# Mutating a minibinder against apolipoprotein N-acyltransferase 1

The target is the CN hydrolase domain of apolipoprotein N-acyltransferase 1 from Leptospira interrogans serogroup Icterohaemorrhagiae serovar Lai.

Target sequence: LSVLMIQPDTSPGTKDLKADASYLSATMSKVFSLAIPTFENSPSLIVIPESAIPFHGTIDSEENRKEKIYSSTMEGIILYLSKHTGADVLFNELNLDENKLRNQVSLFKNLDGKTERYNKRRLLPFGEYLPMEKNFPFLRSIFQETSRYVPGEFPKLLIGNKIQNQRSFLPPEISKLNEPKTYRYEFSSIVEHTNKIRNLEYSYSILPLLCYEAMFTELVLDYFQNEQKPEVLINITNDSWFDSELEAYQHSGAVRLRAIETGLPLIRSAVSGISEVWDARGIPMIVPIGFHETGTRAFSIRL

Starting binder: MSEEYKLTEEQFEALLEKMKEDYKSNREDYEEQLEENPDDEEARRIYNRYYSAGGSSAALIDFLRDNPDLFIRR

Structure prediction before any mutation:
Amino acid sequence: LSVLMIQPDTSPGTKDLKADASYLSATMSKVFSLAIPTFENSPSLIVIPESAIPFHGTIDSEENRKEKIYSSTMEGIILYLSKHTGADVLFNELNLDENKLRNQVSLFKNLDGKTERYNKRRLLPFGEYLPMEKNFPFLRSIFQETSRYVPGEFPKLLIGNKIQNQRSFLPPEISKLNEPKTYRYEFSSIVEHTNKIRNLEYSYSILPLLCYEAMFTELVLDYFQNEQKPEVLINITNDSWFDSELEAYQHSGAVRLRAIETGLPLIRSAVSGISEVWDARGIPMIVPIGFHETGTRAFSIRL
Amino acid sequence: MSEEYKLTEEQFEALLEKMKEDYKSNREDYEEQLEENPDDEEARRIYNRYYSAGGSSAALIDFLRDNPDLFIRR
Repeated sequence: LSVLMIQPDTSPGTKDLKADASYLSATMSKVFSLAIPTFENSPSLIVIPESAIPFHGTIDSEENRKEKIYSSTMEGIILYLSKHTGADVLFNELNLDENKLRNQVSLFKNLDGKTERYNKRRLLPFGEYLPMEKNFPFLRSIFQETSRYVPGEFPKLLIGNKIQNQRSFLPPEISKLNEPKTYRYEFSSIVEHTNKIRNLEYSYSILPLLCYEAMFTELVLDYFQNEQKPEVLINITNDSWFDSELEAYQHSGAVRLRAIETGLPLIRSAVSGISEVWDARGIPMIVPIGFHETGTRAFSIRL
Repeated sequence: MSEEYKLTEEQFEALLEKMKEDYKSNREDYEEQLEENPDDEEARRIYNRYYSAGGSSAALIDFLRDNPDLFIRR
């Protein structure tokens, strides 16, 4: 599984994304300028950290339109990135589902143009919900800006479906010279139009961890009680909430332990913290993207 | 800091033009596919959501065109 990970180092997570034209411009320009130069690499998966896309959600429903959560522009961004790379796209969004506001890790699948979504199960106190608000309603008047997210109920793996391009049918030199870089034509029909390259369909399973969920071993272990096993842990986060180098390193250490405990590789993609990749033994697989560094990393995970 | 990640006018126009070309090409491909096979529900789903005039590709293009000052370096 080839992966492109982006760390945009965009500004503060406390601003109103819709009202701040400067934040919108910086975020959009960074996402495009960091992603565009790597389109020629044809990653299988693009990993975008929490809150890096300055829109809310991509579920086009009456409730999401009414609450001004749905963004056709956000869908357009995800589609553009996927179609021009052939990659699936892992990203963060929020949506209403049956009147419940969910904070989500979402996987847009290039093969069929459909999105799988995981609902964050461990919410951030005072940022995403008010503890004891039911018992002490006056707390809302003090913490007026705290969101009203509803925690997800279940562990859910995000399942990607890919067509593996194998060059074993063609000599490496010939494959390099004649291999098409990107097909823009329809998701499933791409397979039918790349007949010079032997393609094997495969799936991969992601254990999603949103923000500080990676700190909680029990949230990870829940996935191992079910029939389908995860193959890679992916943590997407926006460390700018804390804006602390010490906090970033503490979270880095905790996610390393999650990789060791599960015996699985872990990808951590942060907005401005530390973006890194740990193998099953807790050994770094890449040079990390450091605290407040802007950049990308392209790498491969053996599944 | 924010200005260093904005595009030059030339870069922005190149990006926008490429998006328009890609949109037109995909729209035409899906329209042809649906003309030849009107019962292709998967192609119709993708066309309606992504490549029709009301779809998300057009929305992204409109957003960039309507907000050039968000992306262009002064």

Every structure and outcome here comes from computation, with nothing measured.

## Round 1: G55L/A59M

Consider G55L/A59M. Is it predicted to raise, lower or preserve binding?

Result: It lowers predicted binding sharply.

In the parent, our starting design, loop residue Gly55 grazes the target's Ser72, and Ala59 in the third helix rests against it. The variant has no reliable placement on the target. Larger side chains may not fit here, or the loop may need glycine's flexibility.

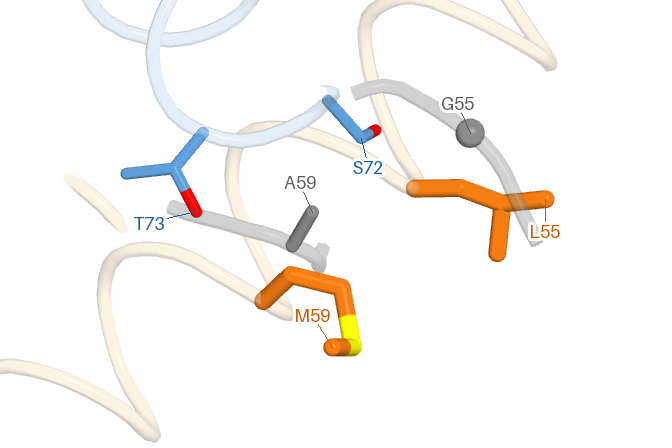
G55L/A59M laid onto the parent's pose near target Ser72 and Thr73, with old side chains gray, new ones orange and target residues blue. In every panel, a dashed line is a polar contact in that particular model; the text counts only contacts that most of the models share.

## Round 2: Y5H/K6Q

How would you characterise the predicted outcome of Y5H/K6Q?

Result: Modelled binding is badly impaired.

The binder's Tyr5, in a loop, lies against target Lys30 and Thr294, while Lys6 has no consistent partner. The mutant's pose is uncertain. Histidine's smaller, more polar ring may cover that surface poorly, though the lost positive charge could also matter.

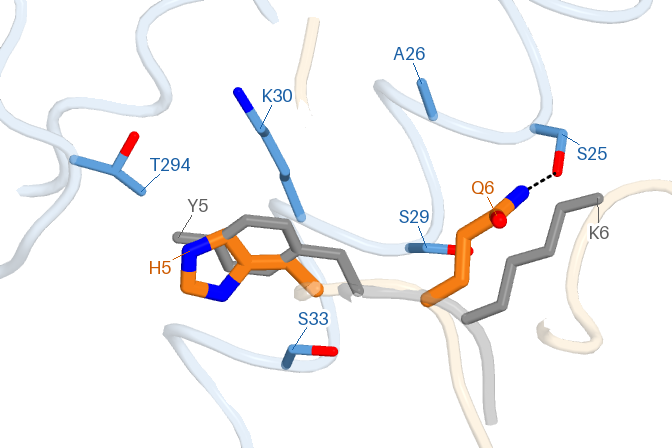
Y5H/K6Q with target Ser29, Lys30, Ser33 and Thr294.

## Round 3: K18N/L70T

If K18N/L70T were built, would we expect it to beat the parent?

Result: Probably not; it is predicted to fall short.

Lys18, in the first helix, brushes target Tyr80, and Asn18 loses that touch. Thr70 keeps the loop leucine's contact with target Ser25 and adds a backbone hydrogen bond to Ser29. As the binder shifts, its Asp22 gains a salt bridge and its Tyr51 a hydrogen bond, both to target Lys83. These gains don't explain the decline, though trimming leucine's nonpolar surface might.

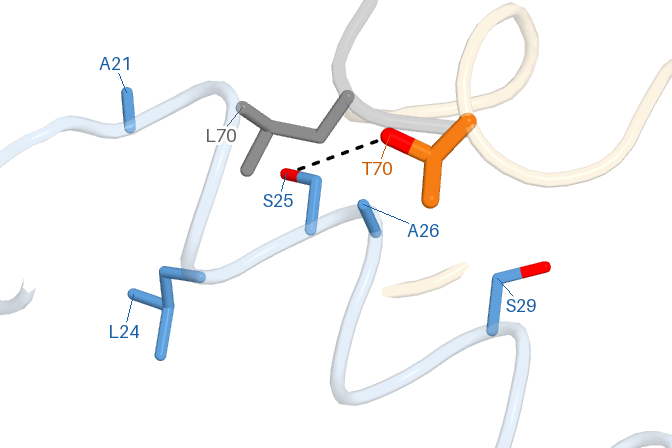
L70T with target Leu24, Ser25 and Ser29.

## Round 4: Y5F/K6R

Would Y5F/K6R change how the binder is predicted to hold the target?

Result: Yes, it is expected to bind much more weakly.

Phenylalanine keeps the ring that meets target Lys30 and Thr294, and arginine keeps the charge at position 6, yet no convincing complex emerges. Both Tyr5 replacements remove its hydroxyl, which may matter, but Lys6 changes each time too.

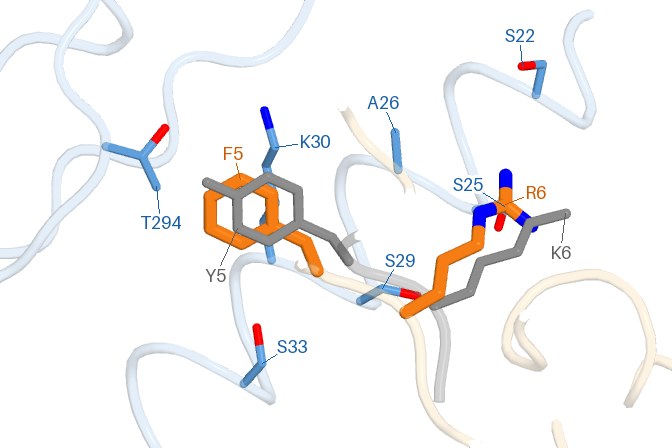
Y5F/K6R overlaid on the parent's pose beside target Lys30, Ser33 and Thr294.

## Round 5: L15I/N26Y

Does L15I/N26Y raise, lower or preserve predicted binding?

Result: It lowers it by a wide margin.

Both positions are in the first helix: Leu15 skims target Phe32, Ile36 and Tyr80, and Asn26 just reaches Lys83. The mutant cannot be docked with confidence. Such light contacts explain little, although isoleucine's branching near the backbone or tyrosine's bulk could disturb the helix's fit.

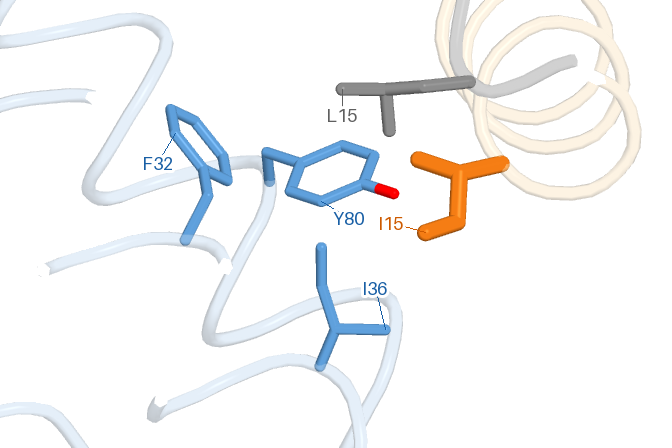
L15I with target Phe32, Ile36 and Tyr80.

## Round 6: I46V/F71Y

What is the computed outcome of I46V/F71Y?

Result: Predicted binding is severely impaired.

Ile46, in the second helix, has only a glancing contact with target Glu186, while loop residue Phe71 leans on Met28. The variant finds no dependable pose. A hydroxyl may be costly beside that nonpolar methionine, or the smaller valine may support the binder's fold less well.

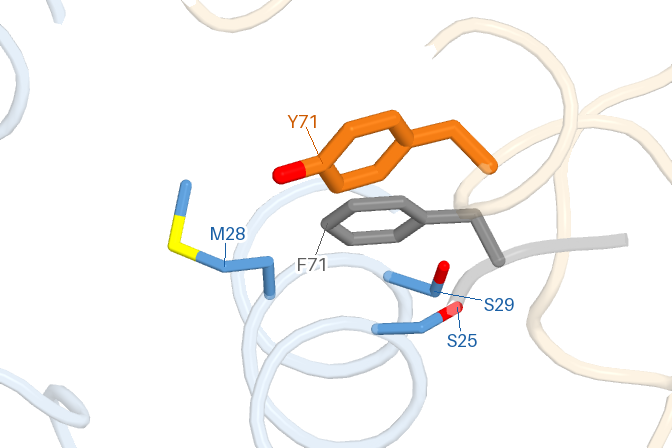
F71Y with target Ser25, Met28 and Ser29.

## Round 7: I46K/S57F

Should an I46K/S57F binder outperform the parent?

Result: Probably not; it is predicted to fall far short.

Lysine might seem to suit target Glu186, which Ile46 grazes. Phenylalanine might likewise suit target Leu79, which Ser57 brushes from the third helix. Yet no trustworthy pose supports either pairing. Both variants that replace Ile46 fare badly, so it may matter more than its contacts suggest.

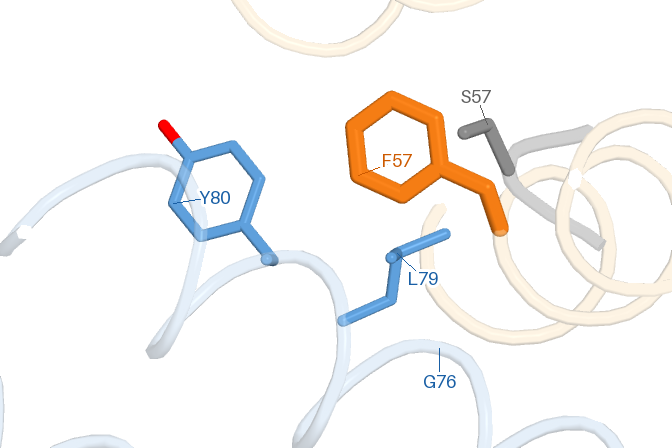
S57F with target Gly76, Leu79 and Tyr80.

## Round 8: L60Y/L70Q

Would L60Y/L70Q bind any differently in the model?

Result: Yes, far more weakly.

Leu60, in the third helix, nestles against target Gly76, Ile77 and Tyr80, and Leu70 covers Ser25. The mutant's position is unresolved. Glycine leaves a shallow hollow on a helix, which plausibly suits leucine better than a long, rigid tyrosine. Glutamine also makes position 70 polar.

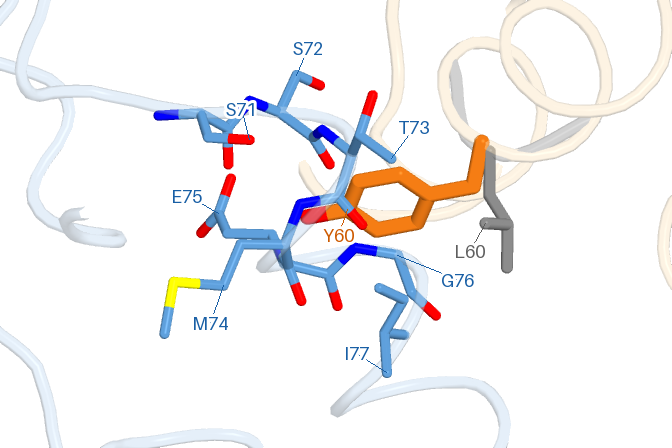
L60Y superimposed on the parent's pose near target Thr73, Gly76 and Ile77.

## Round 9: R49N/L60Q

Take R49N/L60Q. Does predicted binding rise, fall or hold?

Result: It falls steeply.

From the second helix, Arg49 forms a salt bridge with target Glu75 and a hydrogen bond to the backbone of Thr58. Asparagine is short and uncharged, while glutamine brings an amide to Leu60's largely nonpolar site. Either could explain why no credible binding mode remains.

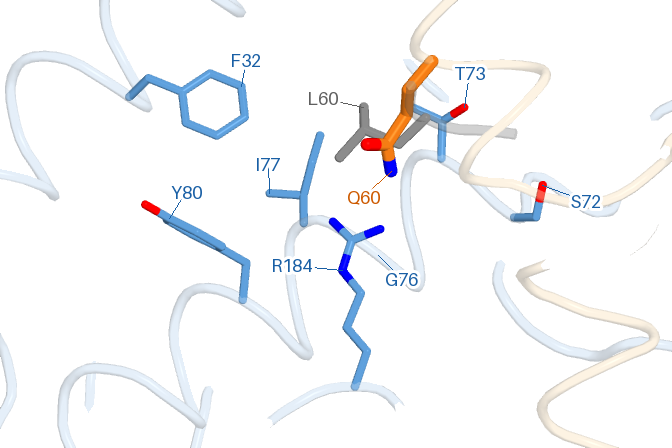
L60Q with target Phe32, Gly76, Ile77 and Tyr80.

## Round 10: Y50K/F63L

How does Y50K/F63L fare in the prediction?

Result: Computed binding is heavily impaired.

Tyr50, in the second helix, sits against target Leu79 and Phe108 and hydrogen-bonds to the backbone of Gly113. Phe63, in the third, meets target Met28 and Thr73. With both rings gone, the model cannot settle on a complex. Lost surface is a likely cause, and lysine also brings charge to a greasy patch.

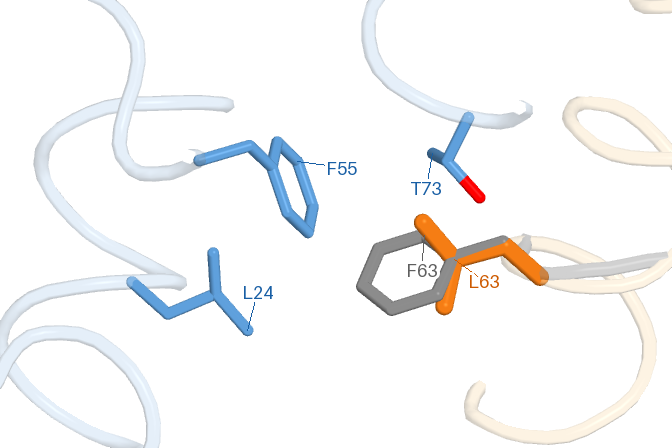
F63L set onto the parent's pose beside target Leu24, Phe55 and Thr73.

## Round 11: D22N/R49K

Were D22N/R49K made, would it be expected to overtake the parent?

Result: Probably not; it trails far behind in predicted binding.

Asp22, in the first helix, touches target His84, and asparagine removes its charge. Lysine keeps Arg49's charge but has less reach and fewer ways to hydrogen-bond. The resulting pose is unreliable. Together with round 9, this hints that the site by target Glu75 prefers arginine, though neither round tests that alone.

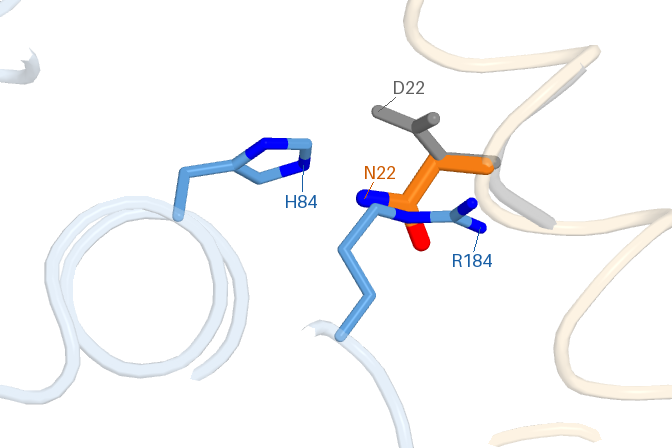
D22N placed on the parent's pose near target His84 and Arg184.

## Round 12: S25N/L70E

Would S25N/L70E alter the predicted hold on the target?

Result: Yes, the modelled hold is much weaker.

The binder's Ser25, in the first helix, has no stable contact, while Leu70 rests on the target's own Ser25. The variant lacks a clear docking position. Threonine, glutamine and glutamate at 70 all accompany declines, suggesting a preference for nonpolar bulk, although each comes with another mutation.

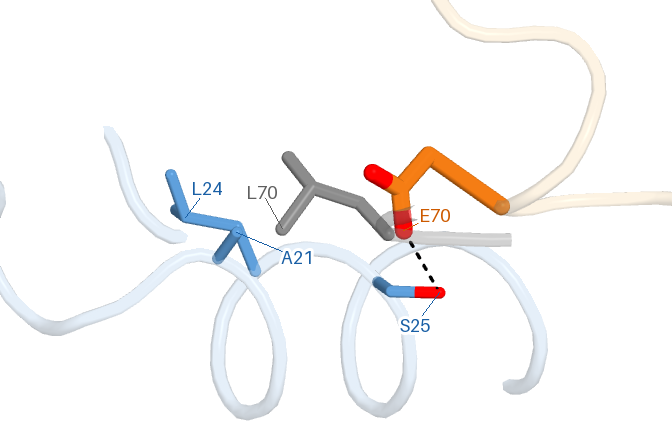
L70E with target Ala21, Leu24 and Ser25.

## Round 13: D29K/Y50I

Consider D29K/Y50I. Is binding predicted to go up, go down or stay level?

Result: It goes down a long way.

Asp29, in the first helix, only skims target Tyr185, and lysine reverses its charge. Isoleucine keeps position 50 hydrophobic but drops the ring beside target Leu79 and Phe108. No well-defined complex forms. As with Y50K, the missing aromatic face may be responsible.

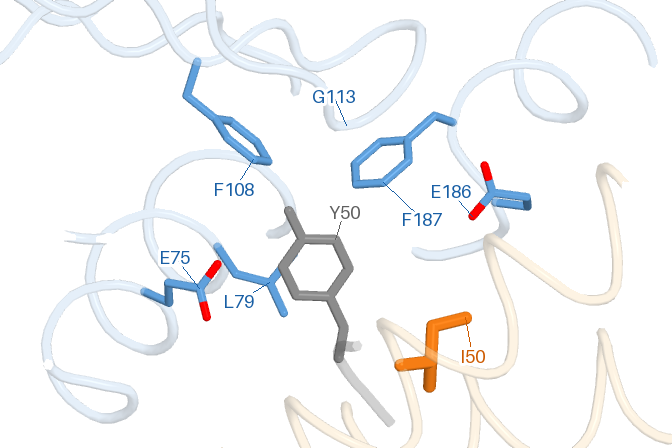
Y50I mapped onto the parent's pose with target Glu75, Leu79, Phe108 and Gly113.

## Round 14: D22E/Y50F

How would you describe the modelled effect of D22E/Y50F?

Result: Predicted binding is greatly improved, and this variant becomes the parent.

Phe50 gives up tyrosine's hydrogen bond to target Gly113 but lies against Glu75, Leu79, Phe108 and Gly113. That bond is evidently dispensable here, and the ring looks like the useful part. Glu22 keeps the negative charge but touches target His84 more lightly than aspartate does. The binder also shifts, settling its Tyr5 against target Ser33, so neither mutation can claim the gain alone.

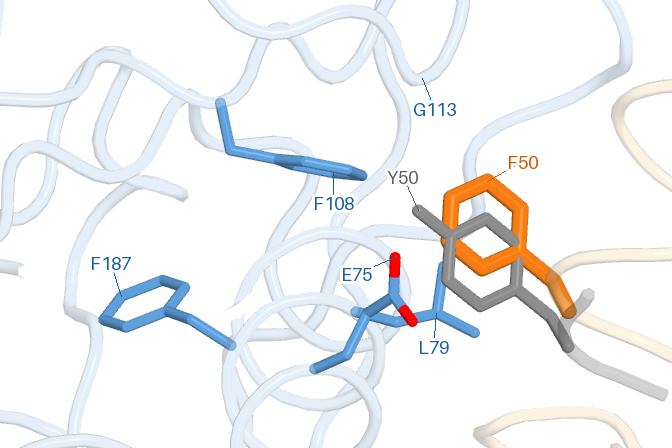
Y50F with target Glu75, Leu79, Phe108 and Gly113.

## Round 15: N26D/S57Y

If N26D/S57Y were built on this parent, would it be expected to bind better?

Result: Most likely, yes. The predicted gain is large, making this the new parent.

Asp26 turns asparagine's faint contact with target Lys83 into a salt bridge. Tyr57 rests on target Tyr80, where serine merely grazes Leu79. Charge pairing and added aromatic surface could both help. The similar S57F fares badly in round 7, perhaps because of its partner I46K, the different parent or the missing hydroxyl.

The pose moves again. The binder's Phe63 trades target Phe55 for Ser25, its Leu70 trades Leu24 for Ser29, and its Leu64 picks up Phe32. Its Tyr5 loses a backbone hydrogen bond with target Ser33.

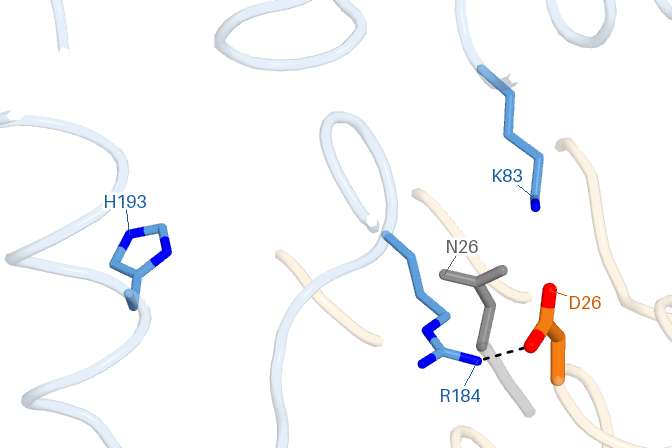
N26D with target Lys83, Arg184 and His193.

## Round 16: A14L/R45W

Would A14L/R45W leave predicted binding any different from the parent's?

Result: No, it is essentially the same, and the parent stays.

In the first helix, Leu14 reaches target Glu173, Ile174 and Leu177, where alanine has no steady partner. In the second, Trp45 lies against target Gly113 and Lys114 but loses arginine's hydrogen bonds to the Asp112 and Gly113 backbone. A shift also brings the binder's Gln11, Leu15 and Met19 against target Leu177, Ile174 and Phe32, respectively. The added packing may simply offset the lost bonds.

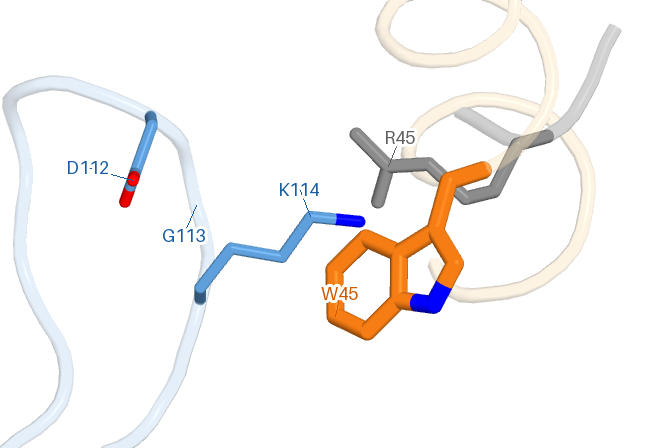
R45W with target Asp112, Gly113 and Lys114.

## The final design

The best design is the round 15 variant, carrying D22E/N26D/Y50F/S57Y. Its interface is modelled with confidence, and its predicted binding far exceeds that of the start.

Final binder: MSEEYKLTEEQFEALLEKMKEEYKSDREDYEEQLEENPDDEEARRIYNRFYSAGGSYAALIDFLRDNPDLFIRR

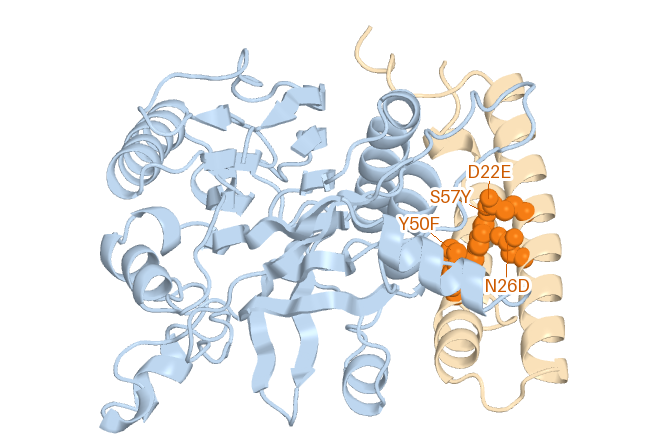
The whole final complex, with the target pale blue, the binder pale orange and side chains that differ from the start as orange spheres.

## What this target wants

The predictions favor nonpolar side chains along the target's helices. The binder's Leu60 sits among target Phe32, Gly76, Ile77 and Tyr80, supported by Met19 and Tyr57 on Tyr80 and Leu64 on Phe32. Its Phe63, Leu70 and Phe71 cover the stretch from target Ser25 to Phe32. An aromatic ring is favored at binder position 50, beside target Leu79, as is tyrosine at 5, beside target Lys30, Ser33 and Leu34.

Around that core, the models favor complementary polar groups. The binder's Asp26 pairs with target Lys83, its Glu22 hydrogen-bonds to His84 in the final complex, and its Arg49 pairs with Glu75. Its Arg45 bonds to the target backbone but appears more replaceable.

The predictions argue against bulk at binder positions 55 and 59, polar replacements for Leu60 or Leu70, losing the rings at 50 and 63, and replacing Tyr5, Ile46 or Arg49. Because every round changes two residues, these preferences remain inferences, and extra contacts alone do not guarantee better predicted binding.